# Designing a nanobody against a TetR family regulator

The target is a TetR family transcriptional regulator from Actinomyces, or possibly one domain of it. The site is mostly helical, mixing nonpolar and aromatic side chains with several arginines, and includes a short loop.

Target sequence: MERDEIIESIVSEYDLEAGFIGQLRMRRFDRAGARRISDAIRRISPEGDVFDIRMARHLYAIPILAYWQRERLPSGEQCDLDEFVDRLFEVCVHALGAP

Starting nanobody: QVQLVESGGGLVQAGGSLRLSCAASGFTSIFNITRWYRQAPGKEREWVAAIISIDDSTYYADSVKGRFTISRDNAKNTVYLQMNSLKPEDTAVYYCNVILYYPGGDDEEYWGQGTQVTVSA

The two are predicted to dock like this:
Amino acid sequence: MERDEIIESIVSEYDLEAGFIGQLRMRRFDRAGARRISDAIRRISPEGDVFDIRMARHLYAIPILAYWQRERLPSGEQCDLDEFVDRLFEVCVHALGAP
Amino acid sequence: QVQLVESGGGLVQAGGSLRLSCAASGFTSIFNITRWYRQAPGKEREWVAAIISIDDSTYYADSVKGRFTISRDNAKNTVYLQMNSLKPEDTAVYYCNVILYYPGGDDEEYWGQGTQVTVSA
């Protein structure tokens, strides 16, 4: 149940009007959306060596999709996007654990 | 070139079911979102359902939740909309839409030509 809620929260970020990924297509860095994604990922808790493949796909896809939009953003927001990607990797390490 | 072809529309009595298909060709993007929209006469086009290629997650407009199911058959490159418990207010032209994500932010959006669904009382 909690994993489904986390995934549902992340999936909403692809919405063209309200979602973080959707706002990037409008050439806008949605800082509140970036925080929602980071918060959702912090809730991830792997069970031993078992991890939900759907969650893993979002962890992989979000930074790629965000990075693909980088050069279309206003220059000031390009730095915001770079910070988001860096923070996302840090959150992923926290959520998944260090090797 | 990208083509989206909808099919499966028709006339059905209230309470009945239809399955719409959206056959896609001409793209290789691994990141895409396929959506169904509908437009009733004199109304604005409204979103109905979506499926994302990342994990096949689906989401729905409140008006169809529990009655409609969007799904994907990767082997056929086709997205379906199973419509159950149809009501007269579901009468509309149904459109398939896809957003394709590419490196460099060169996203593309495509629409099908639509398929008519008519639900009689």

Residues are numbered sequentially along each chain, without an antibody numbering scheme. All structures and outcomes here are computed, not measured, so real binding may differ. Each step changes binder residues in the working design, the best one so far.

## Step 1: F31L, R35T, G104F

Are these changes predicted to gain affinity?

Result: No, predicted affinity falls sharply.

In CDR1, F31 lies against target Y60, A61, I64, L65 and W68, and R35 against target L16; G104 in CDR3 only grazes the target. The variant has no reliable pose. Leucine may underfill the ring's nonpolar patch, though any of the changes could be responsible.

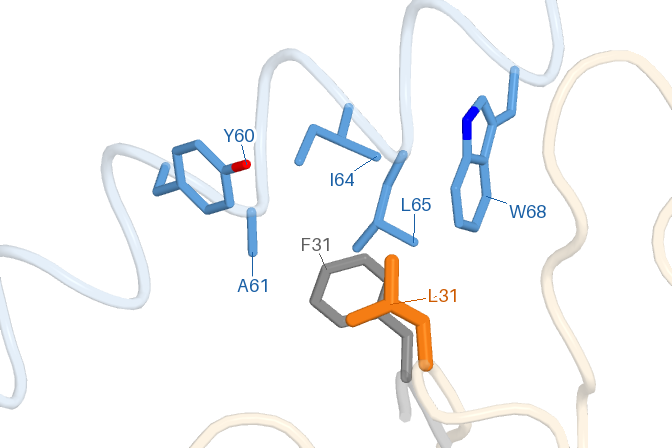
F31L beside target Y60, L65 and W68, with the old side chain gray, the new one orange and target residues blue. These views use one predicted model apiece and draw its polar contacts as dashes; some don't hold up in repeat predictions, and the text doesn't count them.

## Step 2: Y101F, D106H

Does this CDR3 variant outperform the working design?

Result: Yes, it is predicted to bind better, and both changes carry forward.

F101 keeps the tyrosine's contacts with target R25, L65 and W68 and adds I21. Dropping the hydroxyl plausibly suits these largely nonpolar neighbors. H106 gives up the salt bridge to target R72, which binder D107 takes over. Neither change is tested alone.

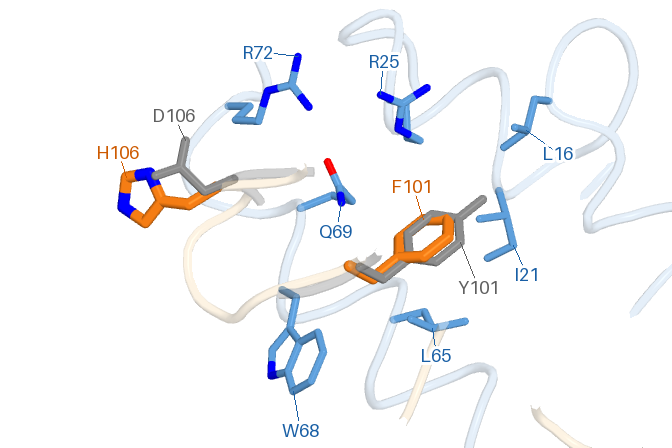
Y101F and D106H with target I21, L65, W68 and R72.

## Step 3: D55I, P103S, D107S

Are these changes predicted to strengthen or weaken binding?

Result: They are predicted to weaken it greatly.

D55 in CDR2 pairs with target R54 and hydrogen-bonds to H58, P103 rests on target W68, and D107 bridges target R25 and R72. No dependable pose remains, perhaps because two acids are removed from an arginine-rich interface.

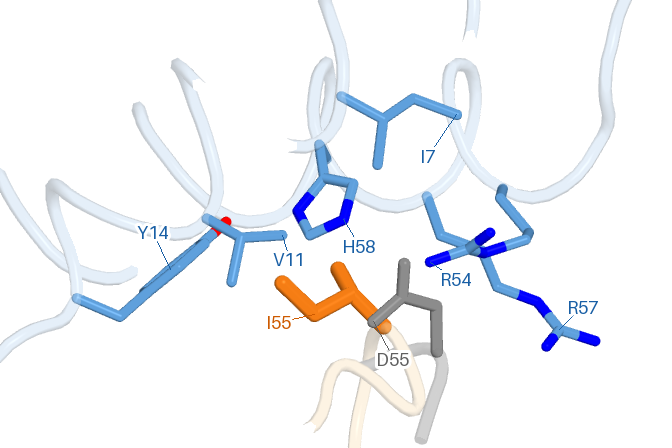
D55I near target R54 and H58, with the variant laid onto the earlier design's pose.

## Step 4: I54V, I99Y, H106D

Is this variant better, worse or tied?

Result: Better, by prediction, and it becomes the working design.

V54 touches target Y14, R57, H58 and A61, as isoleucine did, and Y99 likewise keeps target L16 and R25. D106 regains its salt bridge to target R72, while D107 loses both of its own. Binder F101 trades target R25 for L16, and the G104 and G105 backbone now hydrogen-bonds to target W68 and R72. The contacts do not single out a cause.

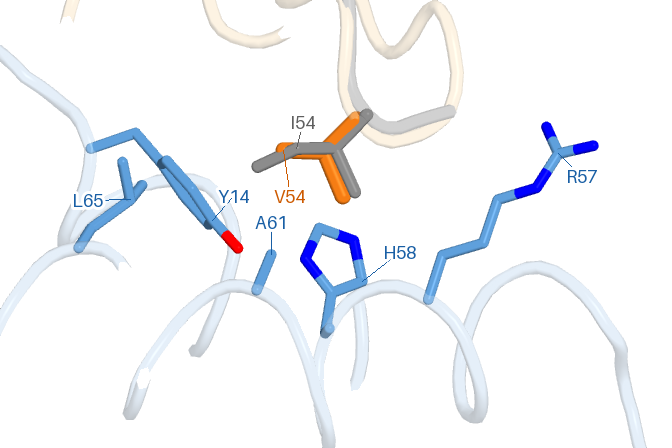
I54V among target Y14, R57, H58 and A61.

## Step 5: R35W, Y102W, G104L

Would these changes make a poorer binder?

Result: Yes, a much poorer one is predicted.

R35 touches target L16, Y102 skims target W68, and G104 makes backbone bonds. With all three enlarged, the model cannot place the binder confidently. Crowding is one possibility.

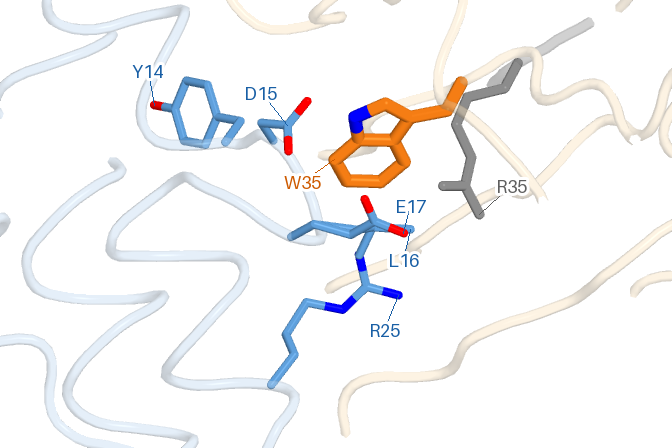
R35W near target L16 and R25.

## Step 6: V54I, G105L

Is this pair an improvement or a regression?

Result: A large predicted regression.

I54 keeps valine's neighbors. L105 leans on target R72 but loses glycine's backbone bonds to W68 and R72, and binder D55 loses its salt bridge. Glycine can adopt backbone angles that leucine disfavors, which this loop may need.

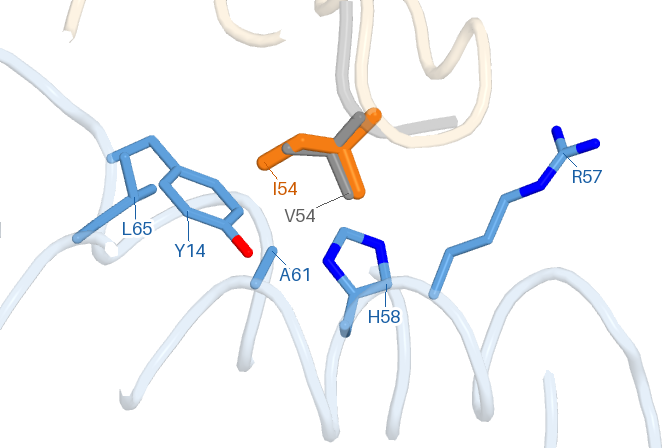
V54I beside target Y14, H58 and A61.

## Step 7: D55T, P103A, G105F

Do these changes raise affinity?

Result: No, computed affinity drops steeply.

Threonine cannot reproduce D55's salt bridge to target R54, while the other changes remove the proline and a glycine that meet target W68. No convincing pose emerges, so the blame cannot be divided.

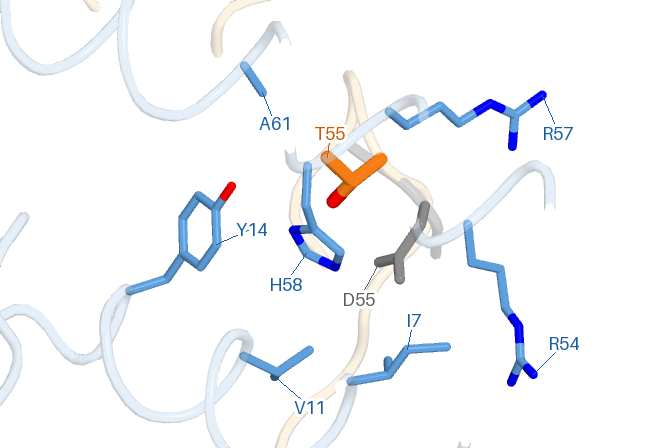
D55T near target R54 and H58.

## Step 8: F31Q, I33P, P103F

Is it fair to say this variant beats the working design?

Result: No, it is predicted to fall far short.

Its placement is uncertain. Glutamine brings a polar group to F31's nonpolar patch, and proline may distort CDR1 where I33 meets target Y14 and L16. Phenylalanine also removes P103's backbone restraint beside target W68.

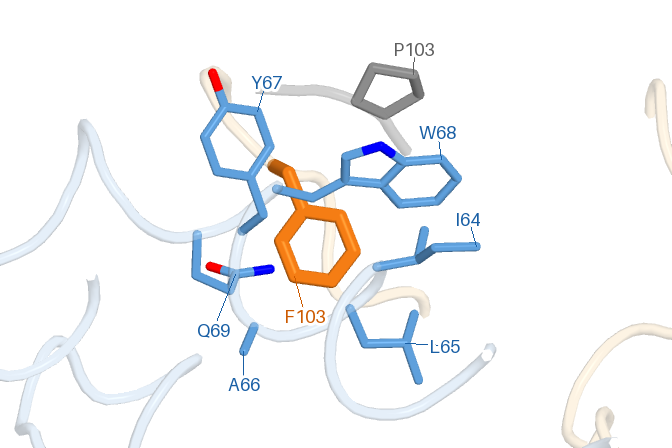
P103F near target L65 and W68, with the variant superimposed on the earlier design's pose.

## Step 9: R35E, S57G, F101L

Should binding strengthen or weaken?

Result: It is predicted to weaken markedly.

R35 sits near target R25, a like charge, so an acid looks attractive. Yet E35 finds no steady partner and leaves target L16. G57 loses serine's hydrogen bond to target R54. L101 keeps target L65 and picks up R25 but lets go of L16, I21 and W68, suggesting it cannot span the ring's space.

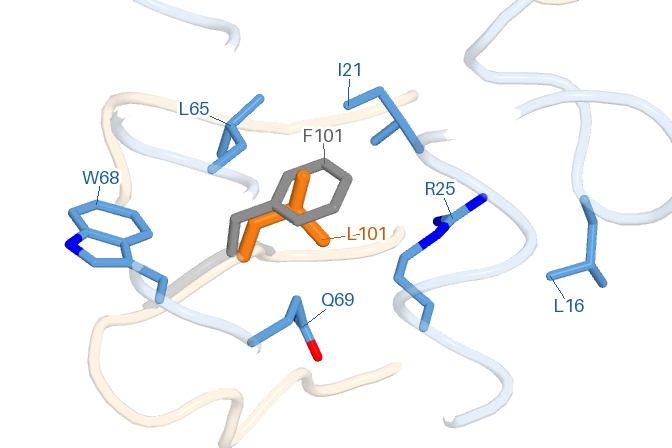
F101L among target L16, I21, L65 and W68.

## Step 10: V54P, G104L

Better, worse or a tie?

Result: Far worse, by prediction.

V54 nestles by target Y14 and A61, and G104 bonds to target W68 and R72. Both replacements restrict the backbone and could reshape their loops, but there is no trustworthy pose to confirm this.

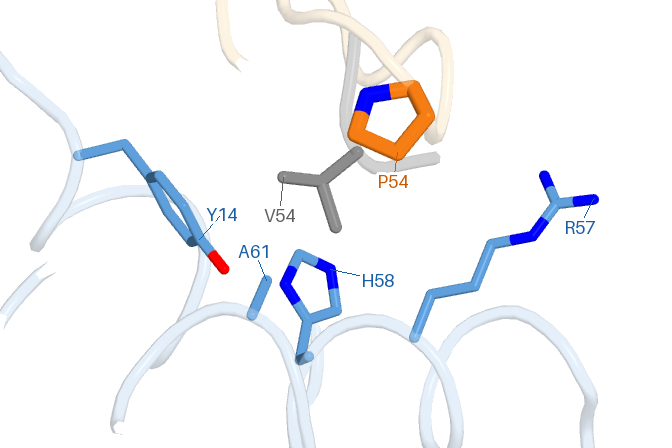
V54P near target Y14 and A61, with the variant laid onto the earlier design's pose.

## Step 11: V54I, Y99I

Suppose both isoleucines return. Is the binder poorer?

Result: Yes, it is predicted to be poorer.

Both positions keep their target neighbors, while binder F101 shifts from target L16 back to R25. Since D106 stays, the V54 and Y99 pair evidently has value of its own, though the contacts do not show why. The milder loss here also suggests that G105L hurts in step 6.

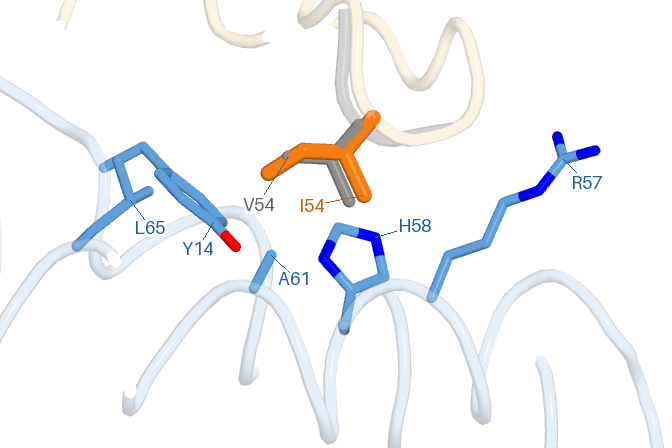
V54I with target Y14, R57, H58 and A61.

## Step 12: F31G, R35H, D106T

Is this an advance or a setback for binding?

Result: A major predicted setback.

Glycine removes the ring lying on target L65 and W68, histidine shortens the side chain by target L16, and threonine cannot form a salt bridge with target R72. The pose becomes unreliable. Step 2 tolerates losing D106, which casts more suspicion on the CDR1 changes.

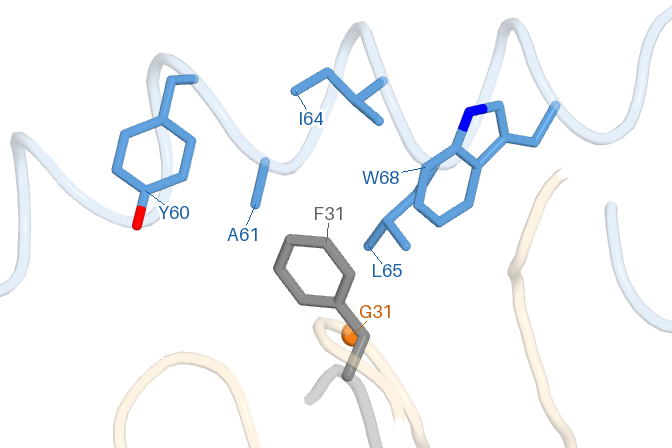
F31G beside target Y60, I64, L65 and W68.

## Step 13: S57G, Y99W, D107L

Is a gain in affinity expected?

Result: No, a large loss is expected.

W99 adds target Y14 and G22 to tyrosine's contacts, and L107 swaps a hydrogen bond to target Q69 for packing on R25. However, G57 disengages, and binder F31 leaves target Y60, A61 and I64. The new contacts may come at the cost of shifting the whole binder.

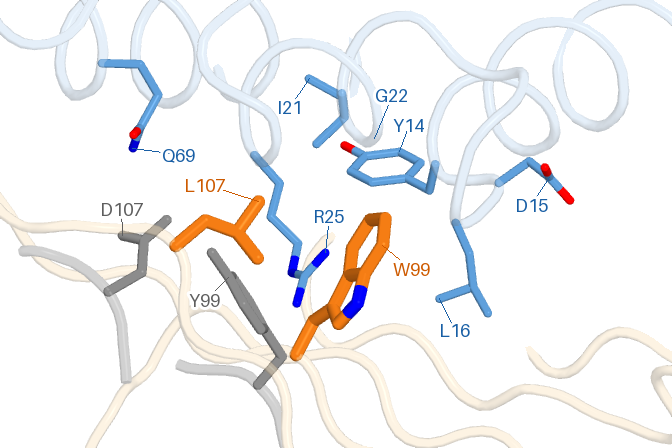
Y99W and D107L with target Y14, L16, R25 and Q69.

## Step 14: V54F, F101L

Does this variant outperform the working design?

Result: No, it is predicted to underperform badly.

The binder finds no settled position. Phenylalanine may be too big for valine's niche between target Y14 and H58, while leucine may be too small to reach from target I21 to W68.

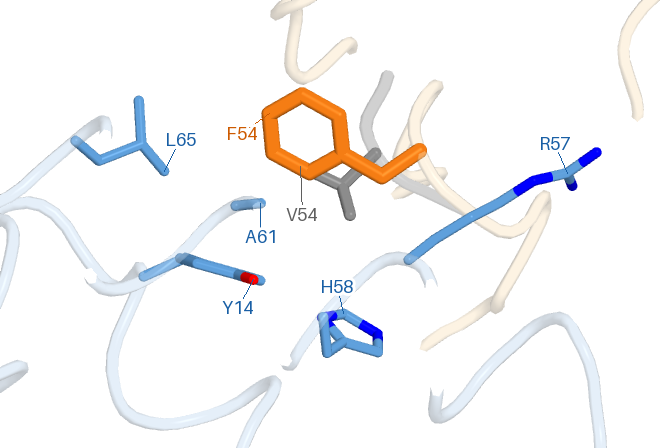
V54F among target Y14, R57, H58 and A61.

## Step 15: F101L, Y102F, D107Y

Does modelled binding grow stronger or weaker?

Result: Much weaker, in the model.

Y102 hardly meets the target, so its hydroxyl seems a small loss. Removing the F101 ring or D107's bond to target Q69 is a likelier cause, though the pose is too uncertain to tell.

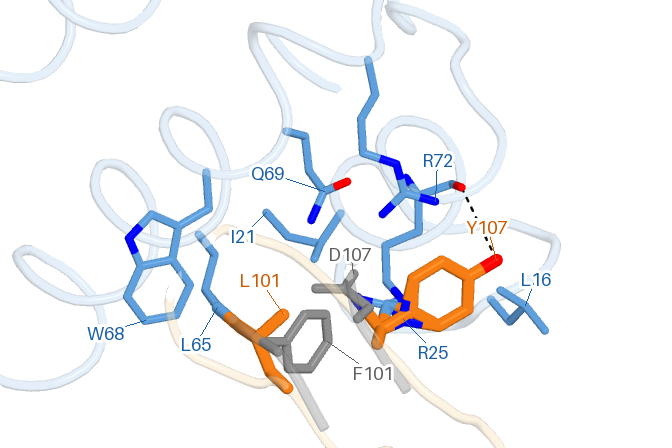
F101L and D107Y near target L65, W68 and Q69.

## Step 16: F31Y, D55S, F101L

Would you call this better, worse or tied?

Result: Much worse, as predicted by the model.

Tyrosine keeps a ring at binder position 31 but adds a hydroxyl by nonpolar target residues. With D55's charge and the F101 ring also gone, no credible pose appears, and tyrosine cannot be judged separately.

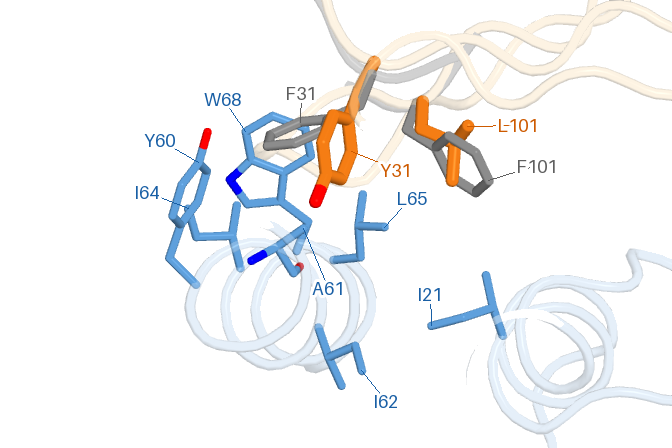
F31Y and F101L near target Y60, L65 and W68, with the variant overlaid on the earlier design's pose.

## Step 17: Y99T, G105V

Would the binder be poorer with these changes?

Result: Yes, it is expected to be far poorer.

The short T99 only brushes target L16 and R25, which tyrosine covers. V105 loses the backbone bonds to target W68 and R72, echoing step 6. Binder D107 regains a salt bridge to target R25, apparently too little to compensate.

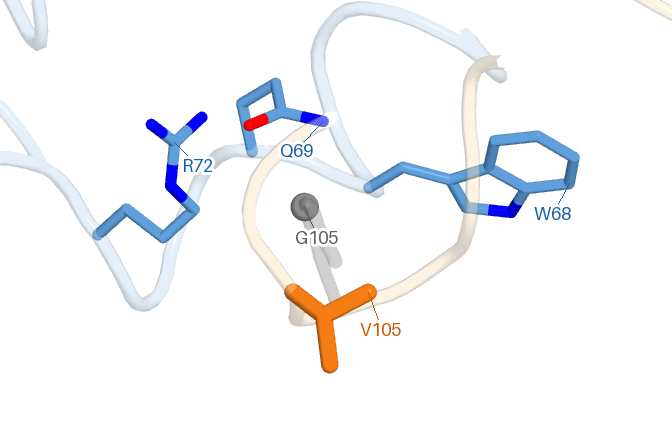
G105V beside target W68, Q69 and R72.

## Step 18: I33R, Y99R

Is this an improvement or a regression?

Result: A severe predicted regression.

Both original residues cover target L16. Arginines put charge against that nonpolar side chain, and R99 may repel target R25. These remain inferences, since the model offers no firm pose.

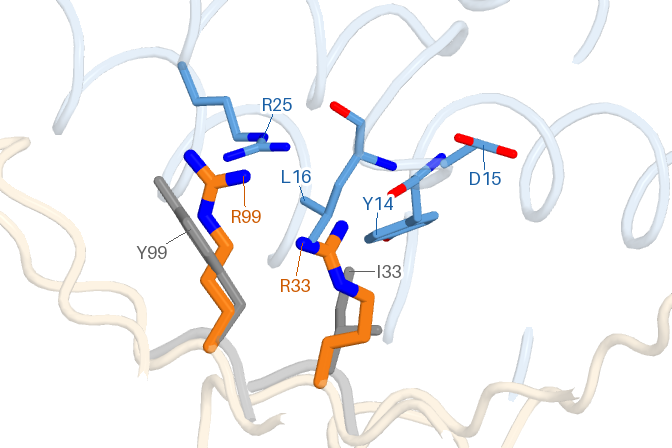
I33R and Y99R near target L16 and R25, with the variant laid onto the earlier design's pose.

## Step 19: R35T, S57V, Y59L

Do these changes increase affinity?

Result: No, they greatly reduce predicted affinity.

T35 still touches target L16. In CDR2, V57 keeps target V11 but lacks the hydroxyl that bonds to R54, and L59 moves from target V11 to Y14 and D15. Binder F31, I33 and I52 also lose contacts, suggesting a wider slip.

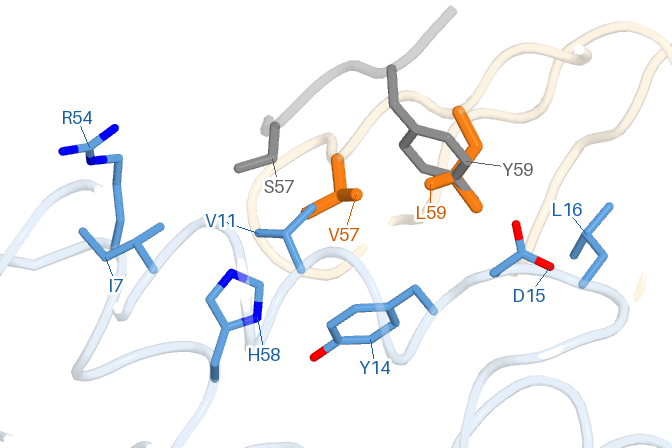
Y59L and S57V with target V11, Y14, D15 and R54.

## What this target wants from a binder

The best design comes from step 4. It carries I54V, I99Y and Y101F, has a confidently modelled interface, and is predicted to bind far better than the start.

Final nanobody: QVQLVESGGGLVQAGGSLRLSCAASGFTSIFNITRWYRQAPGKEREWVAAIISVDDSTYYADSVKGRFTISRDNAKNTVYLQMNSLKPEDTAVYYCNVYLFYPGGDDEEYWGQGTQVTVSA

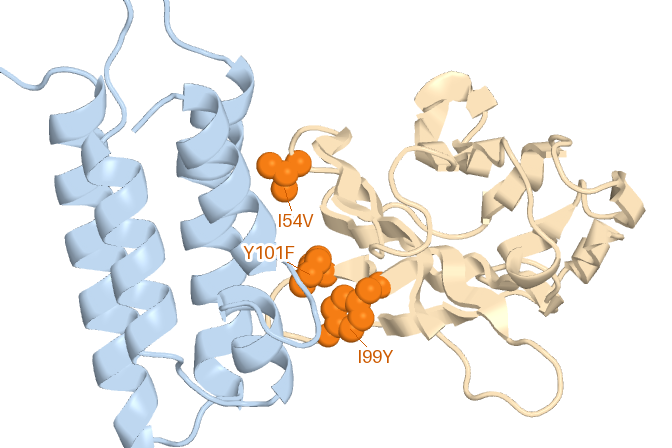
The final complex, with the target pale blue, the binder pale orange and side chains that differ from the start as orange spheres.

The predictions favor phenylalanines at binder positions 31 and 101, against the nonpolar surface around target L65 and W68. They favor I33 and Y99 over target L16, and a compact V54 beside target Y14 and A61. Among polar contacts, they favor D55 and S57 facing target R54, and an acid near target R72. P103, G104 and G105 appear to shape CDR3 against target W68 and R72.

The predictions argue against shrinking the phenylalanines, enlarging the glycines, neutralizing D55 or adding arginines beside target L16 and R25. Every variant that replaces R35 also fares worse, despite its like-charged neighbor. Because changes always come in groups, these preferences are firmer for the combination than for any single residue.